The target is an SCP2 sterol-binding domain-containing protein from a Chloroflexota bacterium.

Target sequence: MPRVSSVAEVFAAMPQVFVPENAAGVNAVLQFDISGEGGGQWNVTVADKQVKVAEGAAASPTMVLAIAAGDYLAMINGESNPMNLFMQGKIKLTGDMQMALKMQSMFKMA

Starting antibody Fv, numbered sequentially along each chain: VH: QVKLVQSGAEVKKPGASVKVSCKASGYTITDHSTAWVRQAPGQGLEWIGEIFIQNDFTNYAQKFQGRATMTADTSTSTVYMELSSLRSEDTAVYYCARHGATDSGMDVWGQGTTVTVSS VL: DIQMTQSPSSLSASVGDRVTITCQASQDIGKFLNWYQQKPGKAPKLLIYYASKLQSGVPSRFSGSGSGTDYTFTISSLQPEDIATYYCQQNRTFNSTFGGGTKVEIK

This is the structural model for those sequences.
Amino acid sequence: MPRVSSVAEVFAAMPQVFVPENAAGVNAVLQFDISGEGGGQWNVTVADKQVKVAEGAAASPTMVLAIAAGDYLAMINGESNPMNLFMQGKIKLTGDMQMALKMQSMFKMA
Amino acid sequence: QVKLVQSGAEVKKPGASVKVSCKASGYTITDHSTAWVRQAPGQGLEWIGEIFIQNDFTNYAQKFQGRATMTADTSTSTVYMELSSLRSEDTAVYYCARHGATDSGMDVWGQGTTVTVSS
Amino acid sequence: DIQMTQSPSSLSASVGDRVTITCQASQDIGKFLNWYQQKPGKAPKLLIYYASKLQSGVPSRFSGSGSGTDYTFTISSLQPEDIATYYCQQNRTFNSTFGGGTKVEIK
Repeated sequence: MPRVSSVAEVFAAMPQVFVPENAAGVNAVLQFDISGEGGGQWNVTVADKQVKVAEGAAASPTMVLAIAAGDYLAMINGESNPMNLFMQGKIKLTGDMQMALKMQSMFKMA
Repeated sequence: QVKLVQSGAEVKKPGASVKVSCKASGYTITDHSTAWVRQAPGQGLEWIGEIFIQNDFTNYAQKFQGRATMTADTSTSTVYMELSSLRSEDTAVYYCARHGATDSGMDVWGQGTTVTVSS
Repeated sequence: DIQMTQSPSSLSASVGDRVTITCQASQDIGKFLNWYQQKPGKAPKLLIYYASKLQSGVPSRFSGSGSGTDYTFTISSLQPEDIATYYCQQNRTFNSTFGGGTKVEIK
């Protein structure tokens, strides 16, 4: 993924960076709660090796990822280590933790 | 001083389990993740997994998923790794190592625990 | 998992030589790459983190560079005490991986 300057650009790019080969057997709704300026809510449905990105909250997400917009952009742009953000409590994961781990392989990030 | 001290050498038969301890001193184990790495004789380093105590989260390499279990006892500042269904290929030195609090690597390592699996 | 391909698997060099070791990741790891030194019978020791940052107490003859998928570790002037095996490790993902190692000997 090229470098992005906004959170909305990340979600707009997700269909183009999706890796169907890594999503075999996946049936999940990934909720993203991005806080702060430039943030918002997105949900990403992965099923049948396909992806759909929509704005807003999902009714019954498989997992929820909560992060501040600045931290999210730094992570996507390769400027912050996701492991360190997680240890610092800047990434909050709830729901299916195994699906959260698998998400890293389903999308080509920077 | 920051230090990791591991339990002593183990000899096991195929099919058994082993539980290696890693006692930390000089820091709070909930502030750092702890990784386990093994090295078979004459071989390179192999990452087994990592425990994030503060987050109540463990993660294992695919090869060890279902066989490795990592736990912690914060009251004794000790991290454990248990490996089940042992085979001769599991003969190795097992290391615990902490990750630094920032974008550093594994900055403190235990002395290693030799596990030998033989009939 | 991200595969780390480390080259060469072994090398021999003279005291004072510049030594270069490379690691190639199977995908972009964003400089989240560490270098370790392991002497026989000892635990590994962290030398370099975040591709190029020198760990405290590590001599300045050791350095690292690189970005994306391609990373380099350099010993500017090989010393007798640098005989060891060197490993790269990526920690961009929660499933961390090591390179295969490079054994460095004095000829």

All structures and binding effects described here are computed, not measured.

The first trial puts leucine in place of VL Asn91, a CDR-L3 residue that makes a backbone hydrogen bond with the target's Asn81. With the starting design as the reference, the predicted binding outcome is a loss. The variant has no reliably modelled pose, but leucine may be a poor match for this polar spot.

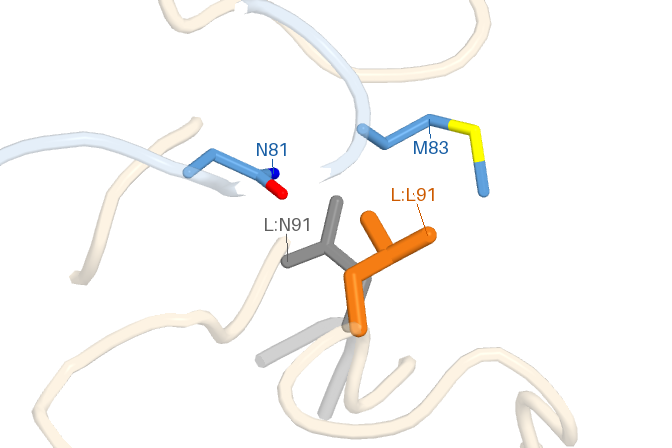
Leucine in place of VL Asn91 near target Asn81 and Met83, with the old side chain gray, the new one orange and target residues blue. The close-ups each come from a single predicted structure, whose polar contacts are dashed; the text goes by what most predictions agree on, which may be fewer bonds.

Trial 2 puts tyrosine in place of VH Phe57, which rests against the target's Phe86, Met97 and Leu101 from CDR-H2. For this variant, the predicted strength of binding shrinks. Its placement is uncertain, though a hydroxyl would plausibly be costly to bury among such nonpolar side chains.

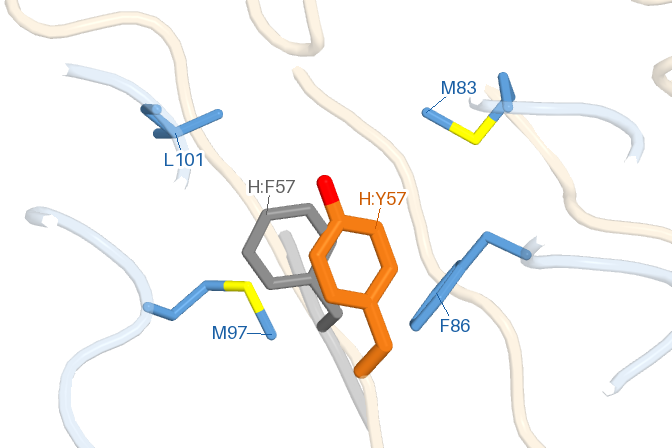
Tyrosine in place of VH Phe57, with target Met83, Phe86, Met97 and Leu101.

Trial 3 tests threonine in place of VL Phe32, a CDR-L1 residue lying against the target loop at Gly78, Ser80 and Asn81. When it is applied, contact with the target is expected to weaken. No dependable pose emerges. Threonine may be too short and polar to cover the loop.

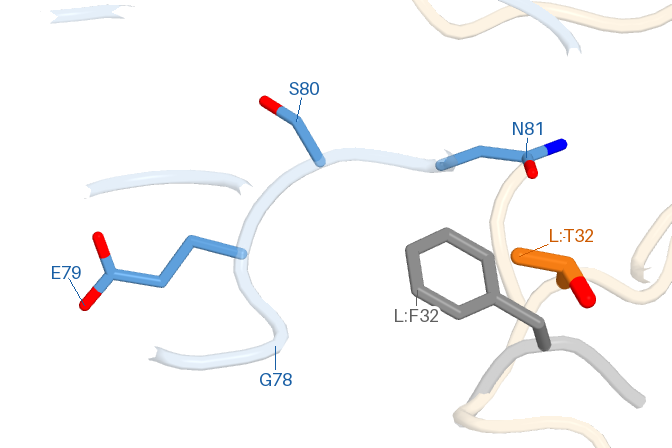
Threonine in place of VL Phe32, with target residues Gly78 through Asn81.

Trial 4 puts histidine in place of VH Phe57, again facing target Phe86, Met97 and Leu101. The computed outcome against the reference is a loss, and the pose is unresolved. Histidine, like tyrosine, keeps a ring while adding polarity, which suggests that this patch prefers plain hydrocarbon.

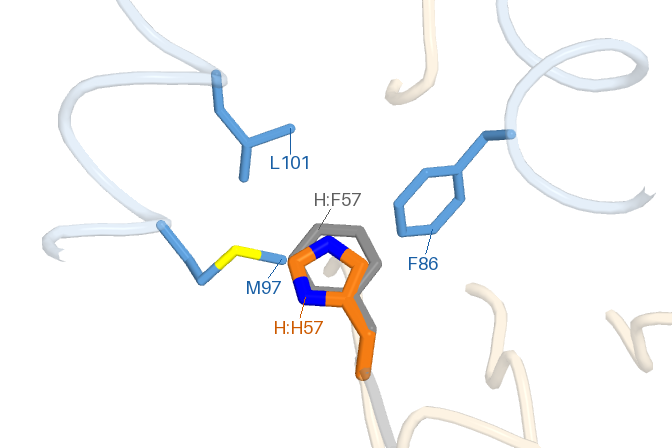
Histidine in place of VH Phe57, laid onto the earlier design's pose near target Phe86, Met97 and Leu101.

Trial 5 combines lysine in place of VH Thr102 with leucine in place of VL Phe32. The threonine, in CDR-H3, makes a backbone hydrogen bond with target Asn84, and the phenylalanine covers Gly78, Ser80 and Asn81. The predicted strength of binding grows, and both mutations enter the reference.

VH Lys102 only grazes Asn84 and Gln88, while VL Leu32 keeps the loop contacts. Nearby, VL Lys31 gains a backbone-to-backbone hydrogen bond with Gly78, and VL Tyr50 meets Glu79 and bonds to its backbone. Leucine may let the loop settle closer while still covering it, although the credit cannot be divided between the mutations.

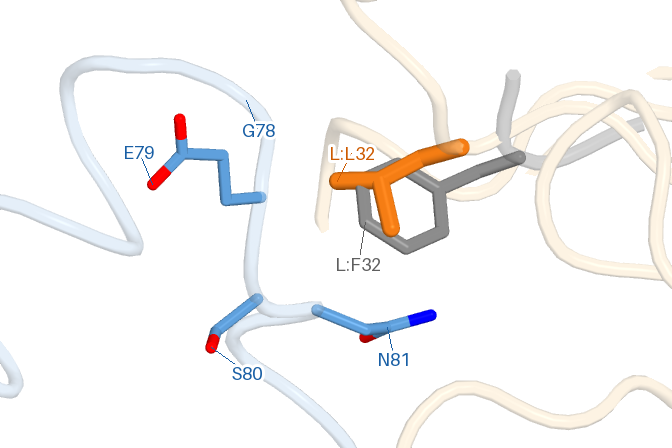
Leucine in place of VL Phe32, with target residues Gly78 through Asn81.

Trial 6 pairs serine in place of VH Asn55, which leans on target Phe86, with tryptophan in place of VL Asn95, which has no lasting target contact. Binding is expected to weaken greatly. With no trustworthy pose, the cause could be lost contact at Phe86, crowding of CDR-L3 by tryptophan, or both.

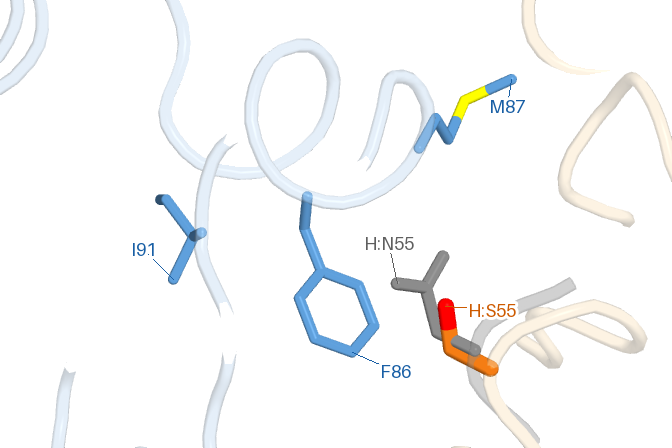
Serine in place of VH Asn55, with target Phe86, Met87 and Ile91.

Trial 7 puts arginine in place of VH Phe52, a CDR-H2 residue set against target Met83 and Phe86. The predicted outcome is a large loss. The complex cannot be modelled with confidence, but arginine would probably bring an unpaired charge onto the nonpolar face of this helix.

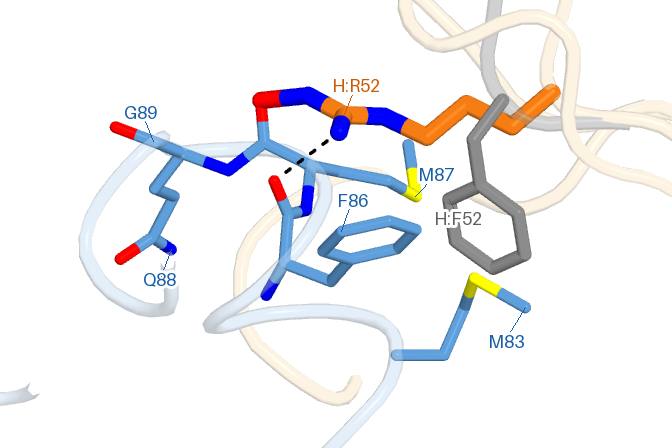
Arginine in place of VH Phe52, with target Met83, Phe86, Met87, Gln88 and Gly89.

Trial 8 tests glutamine in place of VL Arg92, which reaches from CDR-L3 to hydrogen-bond with the backbone of target Ile76 and touch Gly78 and Met109. The computed strength of binding shrinks sharply, leaving no clear pose. Ile76 lies near the end of a helix, where exposed carbonyls suit a long, positively charged donor. Glutamine may lack both the reach and the charge.

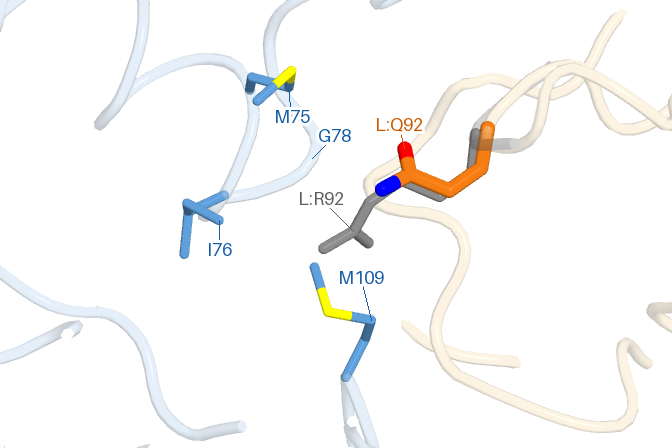
Glutamine in place of VL Arg92, laid onto the earlier design's pose near target Met75, Ile76, Gly78 and Met109.

Trial 9 puts isoleucine in place of VH Phe57, which in the current reference touches target Met97 and Leu101. Contact with the target is expected to strengthen greatly, and the variant becomes the reference.

VH Ile57 nestles against Met83, Phe86 and Met97. VH Ser33 and Glu50 also gain contact with Met83, and VH Thr58 makes a backbone hydrogen bond with Gln98. Taken with tyrosine and histidine, this suggests that the site needs no aromatic ring, and that a compact nonpolar side chain lets neighbouring residues approach more closely.

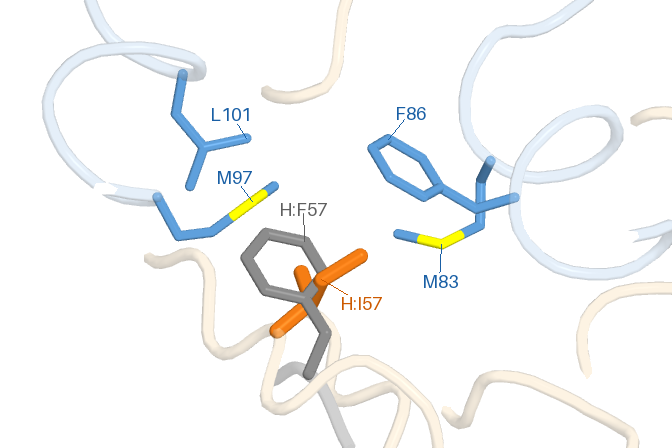
Isoleucine in place of VH Phe57, with target Met83, Phe86, Met97 and Leu101.

Trial 10 puts phenylalanine in place of VL Asp28, a CDR-L1 residue that just brushes target Ala110. The predicted outcome is a gain, and the mutation is carried forward. The ring lies against Asn77 and Ala110, though VL Arg92 loses its contact with Gly78. A broad side chain probably buries surface at this rim that the short, charged aspartate leaves open.

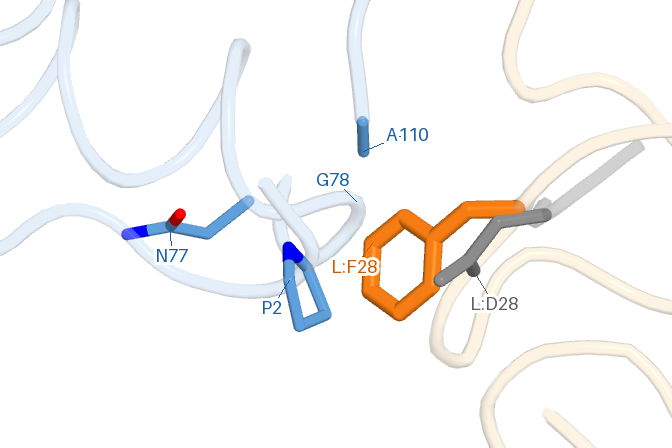
Phenylalanine in place of VL Asp28, with target Pro2, Asn77, Gly78 and Ala110.

Trial 11 tests histidine in place of VL Asn95, which makes no consistent contact with the target. The predicted strength of binding persists at about the same level, so the reference stands. Histidine finds no steady partner either, which may explain the indifference. A hydrogen bond from VH His99 to target Asn81 disappears without evident cost.

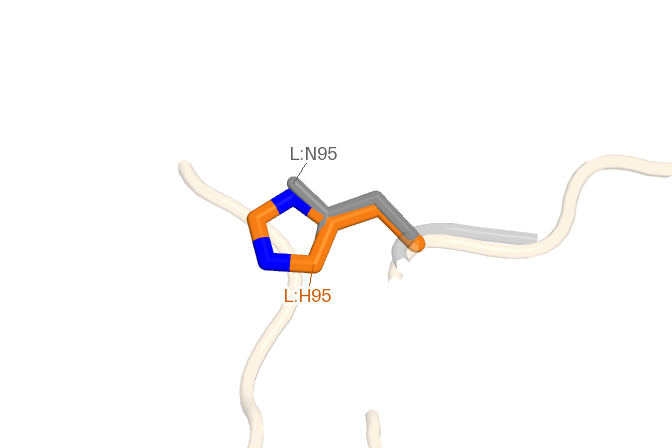
Histidine in place of VL Asn95, with no target residue close enough to draw.

Trial 12 puts aspartate in place of VL Gln27, at the fringe of the interface near target Lys108. Binding is expected to remain essentially unchanged, and the mutation is not kept. Aspartate only skims Lys108, and the bond from VH His99 to Asn81 again drops out. Opposite charges probably gain little when they meet so loosely in solvent.

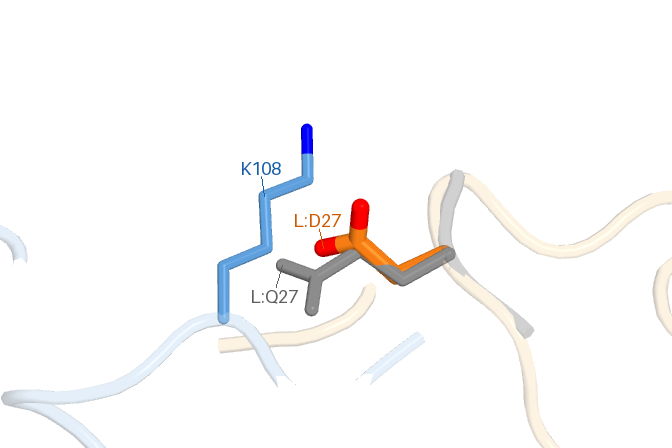
Aspartate in place of VL Gln27, with target Lys108.

Trial 13 brings together tyrosine in place of VH His32, leucine in place of VH Ala101 and glutamate in place of VL Arg92. The histidine contacts target Met87, the alanine lightly meets Asn84 and Met87, and the arginine bonds to the Ile76 backbone. The computed outcome is a large loss, with no settled pose. Glutamate cannot donate the arginine's hydrogen bond and is a likely contributor, but the larger VH side chains may also interfere.

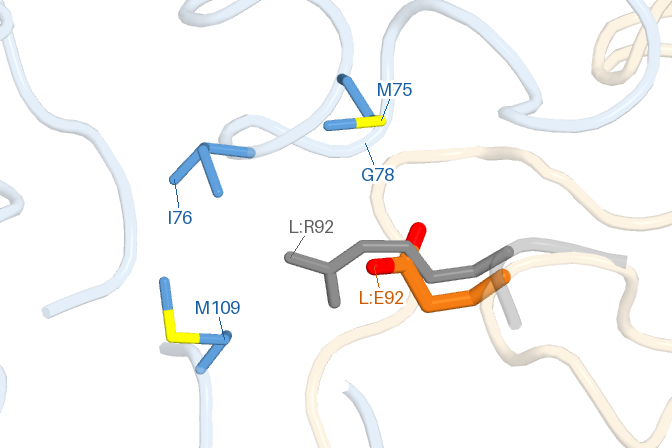
Glutamate in place of VL Arg92, laid onto the earlier design's pose near target Met75, Ile76, Gly78 and Met109.

Trial 14 puts serine in place of VH Asp103. This CDR-H3 residue touches target Ser80, hydrogen-bonds to the backbone of Asn81 and makes a backbone hydrogen bond with Asn84. The predicted strength of binding shrinks steeply, and the variant cannot be placed reliably. Serine is shorter and uncharged, so it probably cannot replace the carboxylate where the target's loop enters a helix.

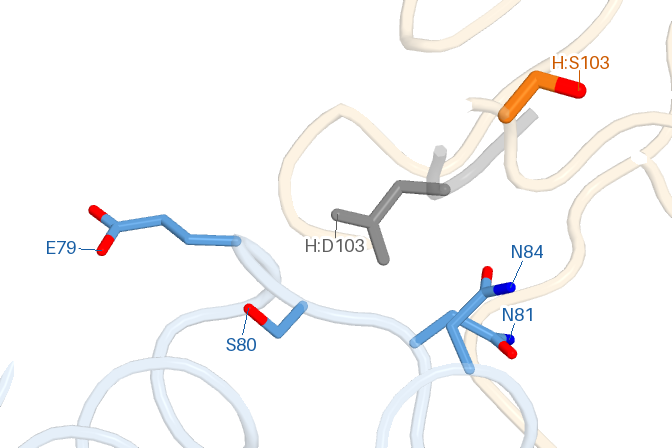
Serine in place of VH Asp103, laid onto the earlier design's pose near target Glu79, Ser80, Asn81 and Asn84.

Trial 15 combines leucine in place of VH Asn55, arginine in place of VH Ser104 and serine in place of VL Gly30. The asparagine rests on target Phe86, the original serine grazes Asn84, and the glycine sits at the edge of Asn77 and Gly78. Contact is expected to weaken markedly. No credible pose points to a culprit, though asparagine and glycine often support tight turns, so altered loop shapes are one possibility.

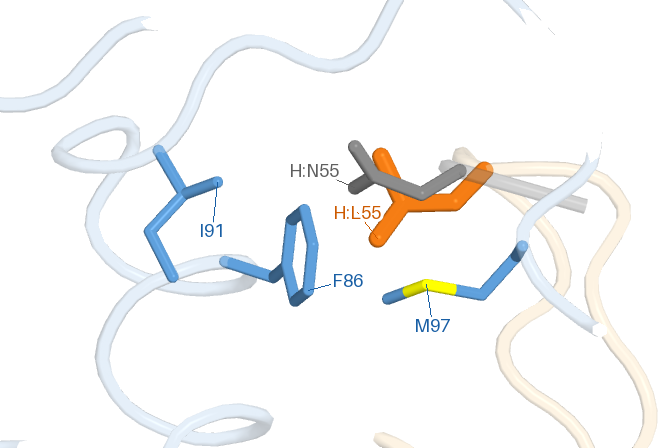
Leucine in place of VH Asn55, with target Phe86, Ile91 and Met97.

Trial 16 tests tyrosine in place of VH His99, lysine in place of VH Ala101 and methionine in place of VL Arg92. The histidine hydrogen-bonds to target Asn81 and Asn84 and contacts Met83 and Met87. The alanine brushes Asn84 and Met87, and the arginine bonds to the Ile76 backbone. The predicted outcome is a large loss, and the pose is uncertain. Methionine has length but no side-chain donor, consistent with the other replacements of Arg92, although crowding in CDR-H3 could matter as much.

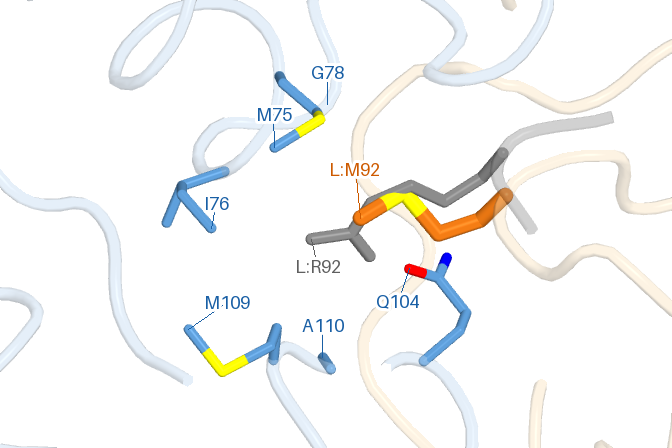
Methionine in place of VL Arg92, with target Met75, Ile76, Gly78, Gln104, Met109 and Ala110.

Trial 17 combines leucine in place of VH Phe52, asparagine in place of VH Gly100 and arginine in place of VL Tyr50. The phenylalanine contacts target Met83, Phe86 and Met87, and the glycine makes a backbone hydrogen bond with Asn84. The tyrosine, in CDR-L2, lies against Glu79 and bonds to its backbone. The predicted strength of binding grows, and all three mutations join the reference.

VH Leu52 keeps Met83 and Met87, VH Asn100 keeps the Asn84 bond, and VL Arg50 keeps the bond to Glu79. VH Ser33 shifts from Met83 to Met87, while VH Ala101 settles against Met87 and gains a backbone hydrogen bond with Gln88. VH His32 leaves Met87, and VH His99 loses its Asn81 bond. Leucine preserves the nonpolar character that arginine removes at VH position 52, and a positive charge may suit Glu79, but no mutation is isolated.

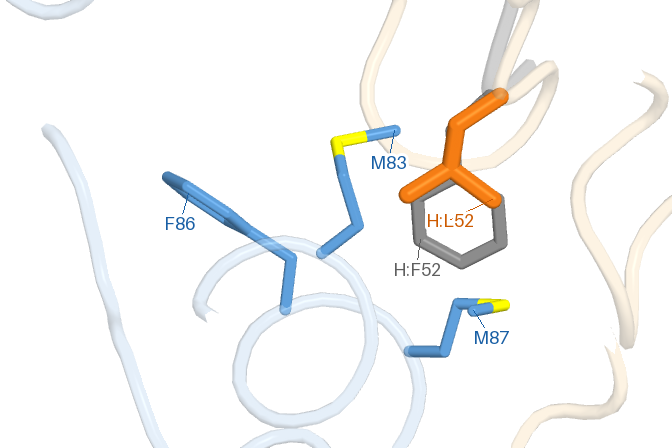
Leucine in place of VH Phe52, with target Met83, Phe86 and Met87.

Trial 18 pairs leucine in place of VH Ser104, which lightly touches target Asn81 and Asn84, with leucine in place of VL Ile29, which grazes Gly78. Binding is expected to weaken, so neither is kept. VH Leu104 makes no steady contact, and VL Leu29 remains marginal. VH Asp103 trades its backbone bond with Asn84 for another hydrogen bond to that residue, VL Lys31 meets Glu79, and VL Arg50 forms a salt bridge with Glu79. These contacts do not explain the loss.

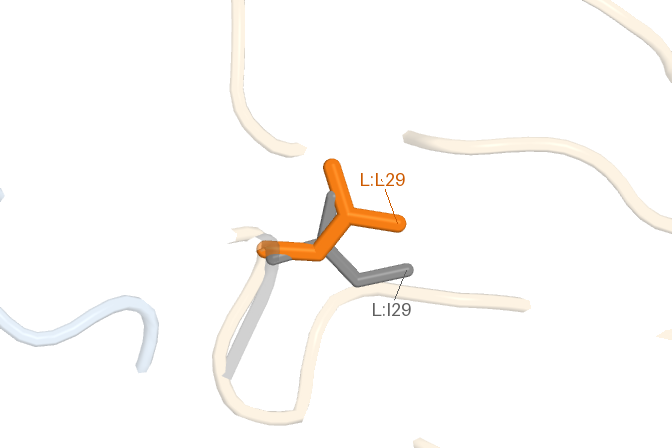
Leucine in place of VL Ile29, with no target residue close enough to draw.

The best design overall comes from trial 17, with a confidently modelled interface and predicted binding far better than at the start. It carries Leu52, Ile57, Asn100 and Lys102 in VH, and Phe28, Leu32 and Arg50 in VL.

Final sequence: VH: QVKLVQSGAEVKKPGASVKVSCKASGYTITDHSTAWVRQAPGQGLEWIGEILIQNDITNYAQKFQGRATMTADTSTSTVYMELSSLRSEDTAVYYCARHNAKDSGMDVWGQGTTVTVSS VL: DIQMTQSPSSLSASVGDRVTITCQASQFIGKLLNWYQQKPGKAPKLLIYRASKLQSGVPSRFSGSGSGTDYTFTISSLQPEDIATYYCQQNRTFNSTFGGGTKVEIK

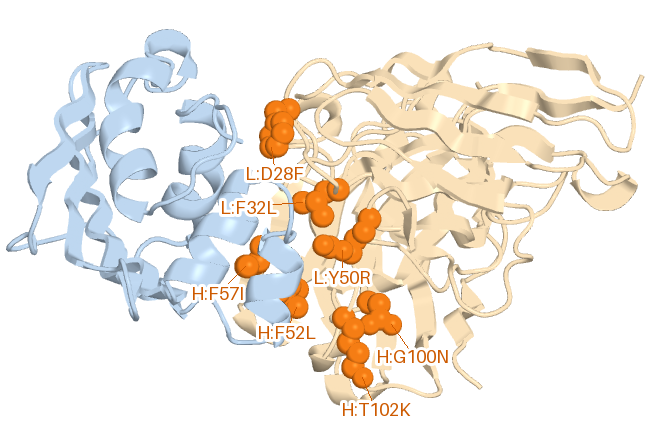
The whole final complex, with the target pale blue, the binder pale orange and side chains that differ from the start as orange spheres.

Against the target's hydrophobic face of Met83, Phe86, Met87, Met97 and Leu101, the predictions favor compact nonpolar side chains: isoleucine at VH 57 and, with less direct evidence, leucine at VH 52. VH Asn55 and VL Phe94 also cover this face, though the former is changed only in combinations and the latter never.

Along the stretch from Ile76 to Asn84, the predictions favor hydrogen bonding, much of it through backbone atoms. They support keeping VL Arg92 as a long, positive donor to Ile76, VL Asn91 beside Asn81, and VH Asp103 by Asn84, which VH His99, Asn100 and Ala101 also engage. Phenylalanine at VL 28 adds cover at Asn77, while leucine at VL 32 and arginine at VL 50 suit the loop around Glu79 as parts of combined changes.

The predictions disfavor polar rings at VH 57, arginine at VH 52, threonine at VL 32, and the tested replacements of VL Asn91, VL Arg92 and VH Asp103. Modest changes at the periphery, such as those at VL 27 and VL 95, are expected to offer little.